User: The target is an ACT domain-containing protein from Deferribacterales, and the binder is a 73-residue minibinder.

Target sequence: MKKNYYALTFISEDRPGIVAKVSKILYENNFNIEDSSSTLLRGFFSMILIVSCSEDYKINKIKKKFAPLVKELGMAISVRKIDKLKTLPSGETYVISVYGADKPGIVFKVADFLANNEINIVDLQTKVAGSDEKPVYIMVLEVIIPEDFKNKNWSEELKEIAKNINTDISIRHIETYEL

Starting design: RNKRLIIRKLFELVKYLLENAKNEEEAERLTAQQKREIEEAGLGFTEEEIKFAFEVMYDGMEFVKKFLKEINQ

The two are predicted to dock like this:
């Protein structure tokens, strides 16, 4: 039986019951939730879902199913059809921790280096610590290094970038621990 | 997803230490307390997840100690 896949995103102010209301509409319309991730940041809720169904919907038909909820909750919704379901990147997982005083420089410089080396960022978290007068910015990234990666000095190069922007950096390889 | 939850918790510890620890000795004591709480909690973490947590925690503690040394000069 052929399955059709869609990526759905939802952003709104946080309220109890958002996931229940979204999943109810999906259930009533015979969608299966294949994968999901949601985040609450400073009172804003966001969620990405990968869903499947047997019907081949035009995107607008899916959006219409959510229109009453979108209006009720003041949501932003996006729907995209997935023509080819991609596998997760394969390779060695690393955690990169960066500490320093200049958050915009930290995020940009590190992300730009990773992008120029085609290193996939799987997760990114940032925090501000300290005081308004002496803030310390903390960034933690999870990245995957492909097995056939040609730049074997990438970690040393990234450490040099961190030194040039006066940040401390830690790079740790993670052994796979899902079995 | 357990590794991301562990990282988030340790990230909060680093933030807490930077804001509240007065010196390196206090930072070490608070870190040791967090280590004991992780070991005792029985939260369904594997031994591998706990080992990873301690490694990341010590990296963060080393930064905190460097920071505290610089501001206390």
């Amino acid at each position: 039986m052929k399955k059709n896949y869609y990526a759905l995103t939802f952003i709104s102010e946080d309220r109890p019951g958002i996931v229940a209301k979204v999943s109810k509409i999906l259930y009533e319309n015979n969608f299966n939730i294949e994968d999901s991730s949601s985040t609450l940041l400073r009172g804003f809720f966001s969620m990405i879902l990968i869903v499947s169904c047997s019907e081949d919907y035009k995107i607008n038909k899916i959006k219409k199913k959510f229109a009453p909820l979108v209006k009720e909750l003041g949501m932003a919704i996006s729907v995209r059809k997935i023509d080819k379901l991609k596998t997760l990147p394969s390779g060695e997982t690393y955690v990169i921790s960066v500490y320093g005083a200049d958050k915009p420089g930290i995020v940009f410089k590190v992300a730009d280096f990773l992008a120029n080396n085609e290193i996939n960022i799987v997760d990114l978290q940032t925090k501000v610590a300290g005081s308004d007068e002496k803030p310390v910015y903390i960034m933690v990234l999870e990245v995957i290094i492909p097995e056939d990666f040609k730049n074997k000095n990438w970690s040393e190069e990234l450490k040099e970038i961190a030194k040039n922007i006066n940040t401390d950096i830690s790079i740790r390889h993670i052994e796979t621990y899902e079995l | 997803r357990n590794k991301r939850l562990i990282i988030r918790k340790l990230f909060e510890l680093v933030k807490y230490l930077l804001e509240n620890a007065k010196n390196e000795e206090e930072a070490e004591r608070l870190t040791a307390q967090q280590k004991r709480e992780i070991e005792e909690a029985g939260l369904g973490f594997t031994e591998e997840e706990i080992k990873f947590a301690f490694e990341v925690m010590y990296d963060g503690m080393e930064f905190v100690k460097k920071f505290l040394k610089e501001i206390n000069q």

How does this design sit on the target?

Advisor: It has no reliably predicted position. All structures and outcomes here come from computation, not experiment.

User: Consider K15E/F63Y in the binder. Does it raise, lower, or preserve binding to the target?

Advisor: It raises predicted binding, and this variant becomes the current lead. The binder now settles against the target's strands. E15, in helix 1, forms a salt bridge with target K127 and touches A129. Y63, in helix 3, rests against target Y99, G100, V136 and D168. Removing a positive charge near K127 may help, as may the added hydroxyl, but this step cannot separate the two.

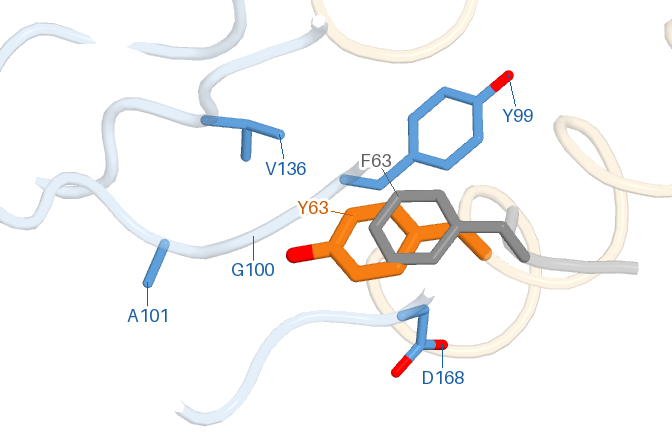
F63Y near target Y99, G100, V136 and D168, with the old side chain gray, the new one orange and target residues blue. Only one of the repeated predictions is pictured each time, with dashes for its possible hydrogen bonds; only those that persist from model to model count as bonds in the text.

User: Would G60F be considered an affinity-maturing change?

Advisor: No, predicted affinity erodes sharply. G60, in helix 3, just grazes target Y99, and with phenylalanine there the binder has no dependable placement. The helix probably lies too close to the target to fit a ring.

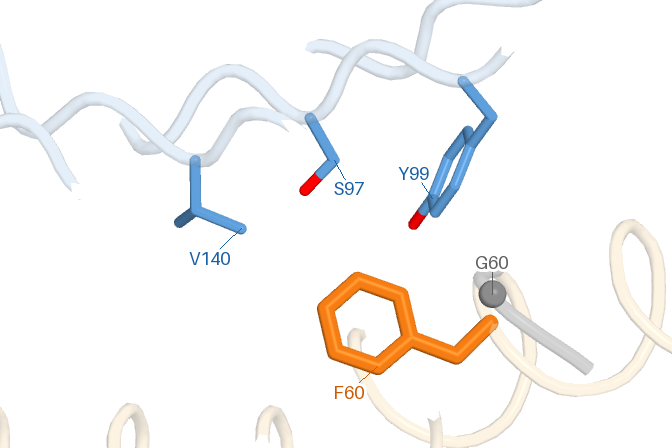
G60F beside target S97, Y99 and V140.

User: Give me a call on E15W: keep, cut, or indifferent?

Advisor: Indifferent; modelled binding is flat, so E15 stays. Tryptophan gives up the salt bridge but still touches target K127 and A129, adding I138 and a hydrogen bond to the V128 backbone. Nearby, binder F11 moves from target S97 and Y99 to Q125 and K127, and binder L18 loses target V136. The gains and losses may cancel.

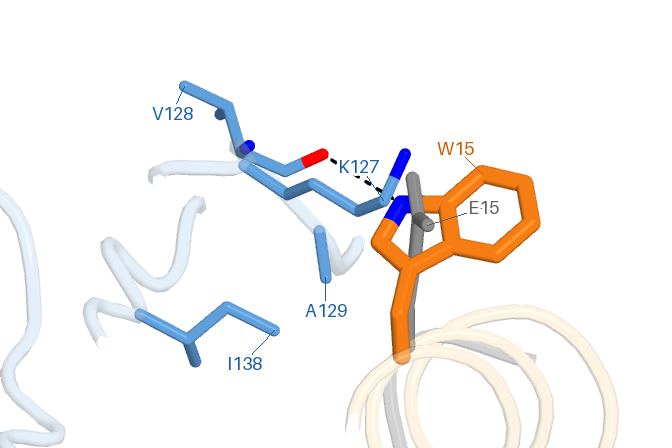
E15W beside target K127, V128, A129 and I138.

User: After R4K, how well does this binder bind?

Advisor: It is predicted to bind about as well as before, and R4 stays. In helix 1, arginine touches target D123 and pairs with E142. Lysine pairs with D123 instead, while binder R8 loses its own bridge to that residue. Either positive side chain seems to suit this acidic patch.

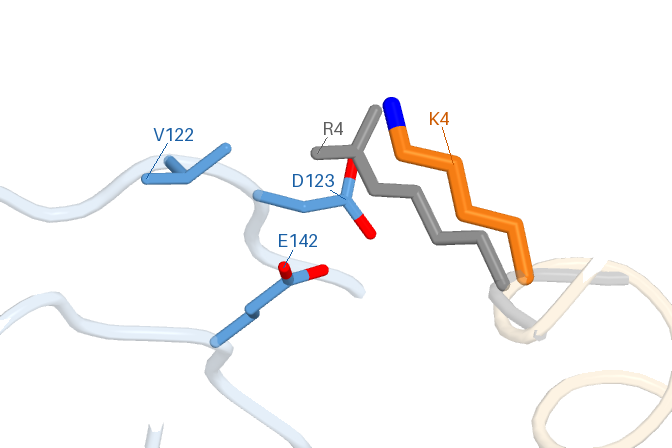
R4K beside target D123 and E142.

User: Consider R4P/L18R. Does it raise, lower, or preserve binding?

Advisor: It greatly lowers predicted binding. In the current lead, R4 meets the acidic patch and L18, also in helix 1, lies against target A129, V136 and I138. The variant has no convincing docked position. Proline could disturb the helix, and arginine could fit poorly on that nonpolar surface; either or both may be responsible.

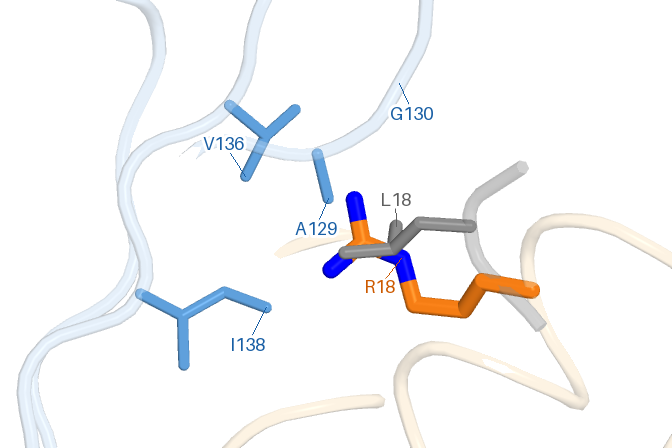
L18R laid onto the earlier design's pose, near target A129, V136 and I138.

User: Would V14T/E49V/Y63L mature affinity?

Advisor: No, computed affinity falls steeply. Beforehand, V14 in helix 1 touches target Y99, E49 in helix 3 brushes target Y177, and Y63 covers the patch around target Y99 and V136. Afterwards, the binder cannot be placed with confidence. Losing the large ring is a plausible cause, though this step does not isolate it.

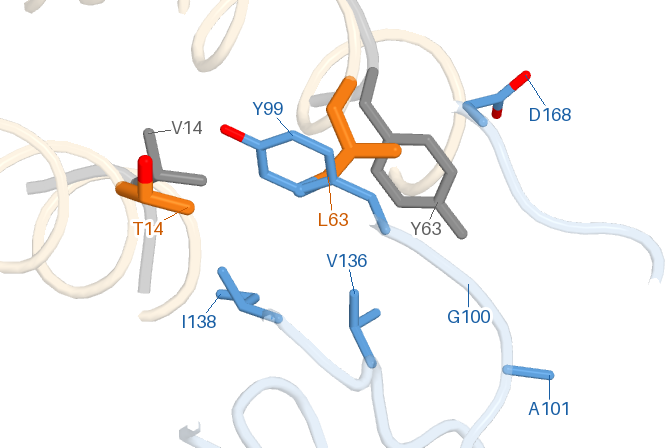
Y63L and V14T near target Y99, V136, I138 and D168.

User: Your call on E15L/E49F/F67T: keep, cut, or indifferent?

Advisor: Cut; predicted binding is far worse. No clear arrangement replaces the one in which binder E15 pairs with target K127, E49 grazes target Y177 and F67, in helix 3, covers target V136. Since position 15 tolerates tryptophan, suspicion falls more on added bulk at 49 or the lost ring at 67.

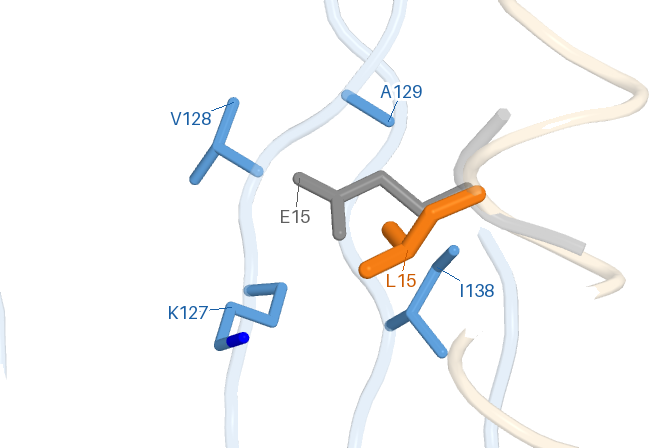
E15L beside target K127, A129 and I138.

User: After E15V/E48R, how well does it bind?

Advisor: Probably about as well as before, by prediction, so neither is carried forward. Valine keeps contact with target K127 and A129 without the salt bridge. In helix 3, E48 only skims target Y177, whereas R48 pairs with target E175. One bridge may offset the other, or both substitutions may matter little.

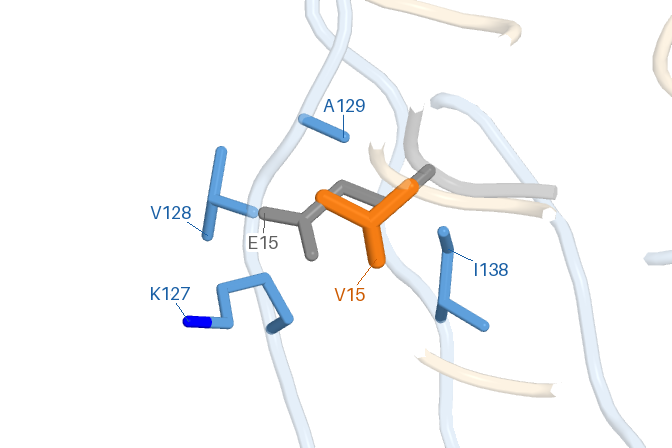
E15V beside target K127, A129 and I138.

User: Consider R8E/E12K/L18K. Is binding raised, lowered, or preserved?

Advisor: Preserved in the prediction, and the current lead stands. Along helix 1, position 8 loses its bridge to target D123, and position 12 its faint contact with target K127. K18 keeps target V136, trading A129 and I138 for G130 and a hydrogen bond to the K134 backbone. The whole binder shifts, and its K3 and R4 pair with target E142 and D123 respectively, which may compensate.

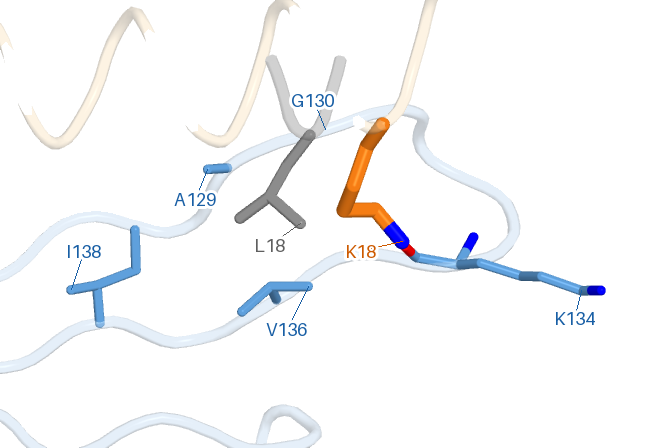
L18K among target A129, G130, K134, V136 and I138.

User: Would E55G count as affinity-maturing?

Advisor: No, modelled affinity stays flat, so E55 remains. This helix 3 glutamate lies against target R172 and forms a salt bridge with it, while glycine offers a backbone hydrogen bond to the same residue. That bridge appears dispensable.

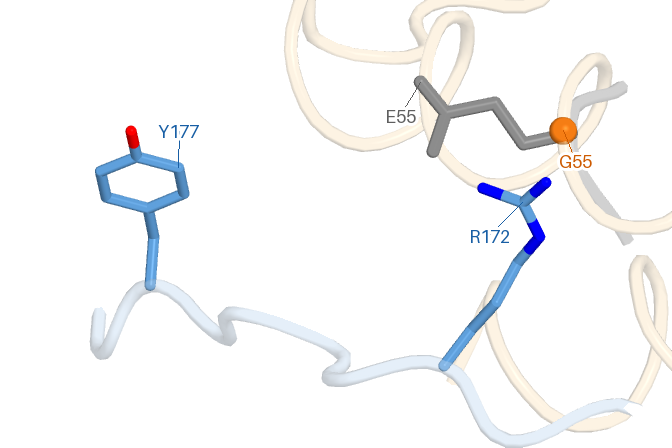
E55G near target R172 and Y177.

User: Give me a call on E48K: keep, cut, or indifferent?

Advisor: Keep; predicted binding improves, making this the current lead. Both side chains only brush target Y177, so direct contacts don't explain the gain. Elsewhere, binder F11 moves from target S97 and Y99 to Q125 and K127, but it does that with E15W too, without benefit. A positive charge near target E175 may help, although E48R brings no net gain alongside E15V.

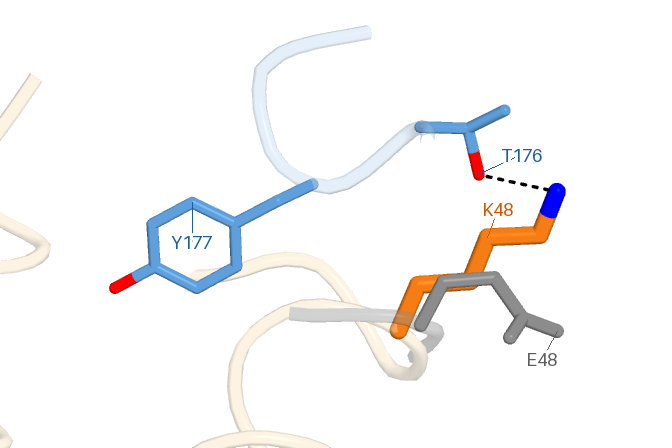
E48K near target T176 and Y177.

User: After V14D, how well does it bind?

Advisor: It is expected to bind less well, so V14 stays. Aspartate still touches target Y99 and even adds a hydrogen bond to it, while binder R4 loses its packing against target D123. Partly burying a charge probably costs more than the hydrogen bond returns.

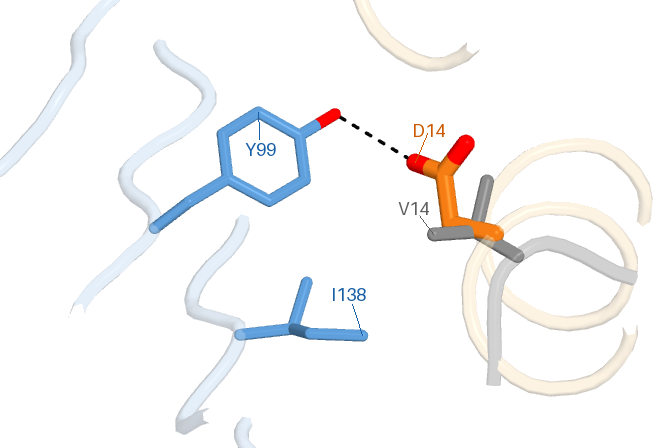
V14D beside target Y99 and I138.

User: Consider V56L. Does it raise, lower, or preserve binding?

Advisor: It raises computed binding and joins the current lead. In helix 3, valine lightly touches target V95, S97 and R172; leucine is just as lightly against V95, S97 and Y99. More changes in helix 1: K3 gains target E142, I7 gains target Q125, R4 switches its bridge from target E142 to D123, and V14 loses target Y99. The longer side chain may adjust how both helices sit.

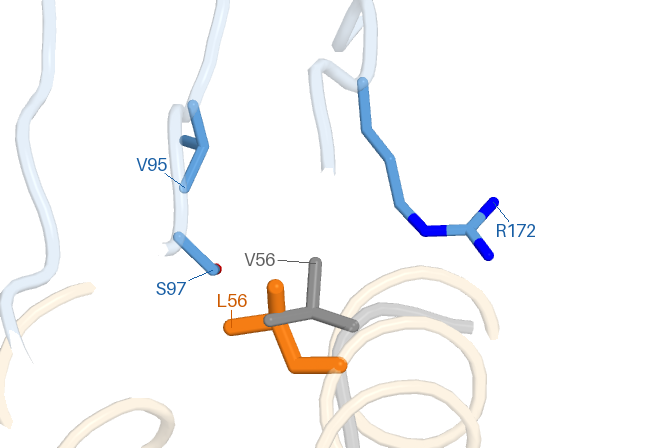
V56L near target V95, S97 and R172.

User: Would Y63L alone be an affinity-maturing change?

Advisor: No, it severely erodes predicted affinity. Tyrosine spans target Y99, V136 and D168, and with leucine the binder has no trustworthy position. Leucine probably lacks the reach, flat face and polar tip that suit this patch. This substitution could also account for the earlier V14T/E49V/Y63L result.

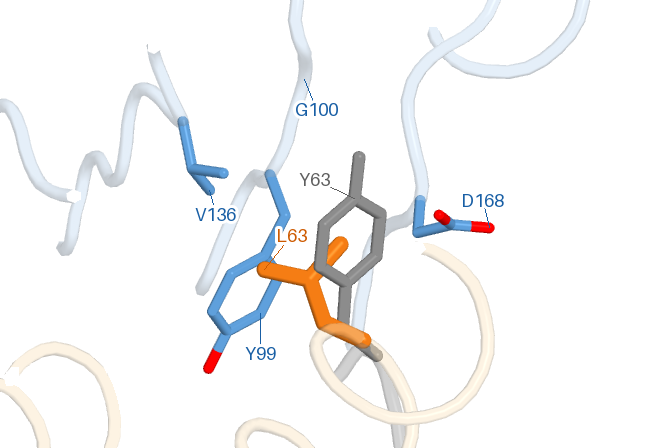
Y63L beside target Y99, G100, V136 and D168.

User: Your call on R1S/K3V/R8K: keep, cut, or indifferent?

Advisor: Keep; modelled binding improves, and all three enter the current lead. In helix 1, position 3 exchanges a salt bridge with target E142 for packing against Y177, and binder L56 closes onto target V95. Position 1, in a loop, and position 8 make no lasting target contact before or after. The new nonpolar packing may explain the gain, but no single substitution can be credited.

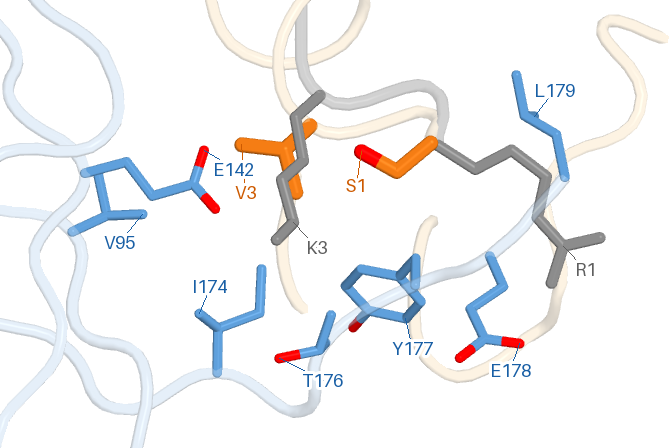
K3V and R1S, with target V95, E142, I174 and Y177.

User: Which design ranks highest, and what does this target want?

Advisor: The one carrying R1S/K3V/R8K/K15E/E48K/V56L/F63Y. It has a confidently modelled interface and is predicted to bind far better than the start.

Its sequence: SNVRLIIKKLFELVEYLLENAKNEEEAERLTAQQKREIEEAGLGFTEKEIKFAFELMYDGMEYVKKFLKEINQ

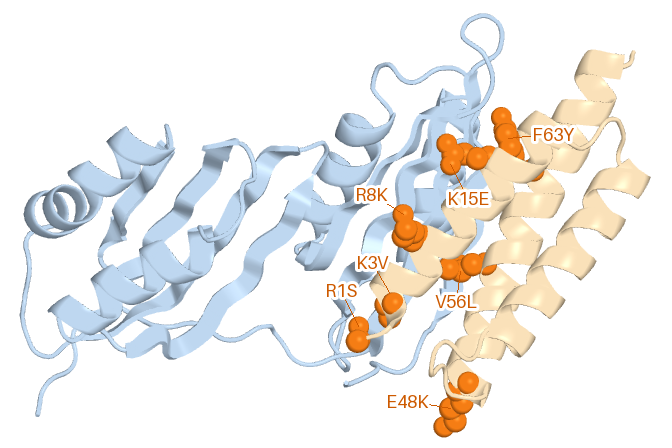
The whole final complex, with the target pale blue, the binder pale orange and side chains that differ from the start as orange spheres.

The predictions favor two helices laid across the target's strands, with a largely nonpolar center. On helix 1, I7 and F11 cover target Q125 and V140, V14 meets target I138, L18 meets target A129 and V136, and V3 reaches target Y177. On helix 3, F52 and L56 meet target V95, and F67 meets target V136. Several of these roles rest on modelled contacts alone. Single substitutions most clearly support tyrosine at 63, tiny glycine at 60, leucine over valine at 56, and valine over aspartate at 14.

Around that center, the favored design matches charges: binder R4 with target D123, E15 with target K127, K48 with target E175, D59 with target R172, and K66 with target D168. Positions 4, 15 and 55 each tolerate some change, so individual salt bridges seem negotiable. The predictions argue against bulk at 60, leucine at 63 and a negative charge at 14. They also disfavor R4P/L18R and E15L/E49F/F67T, though only as combinations.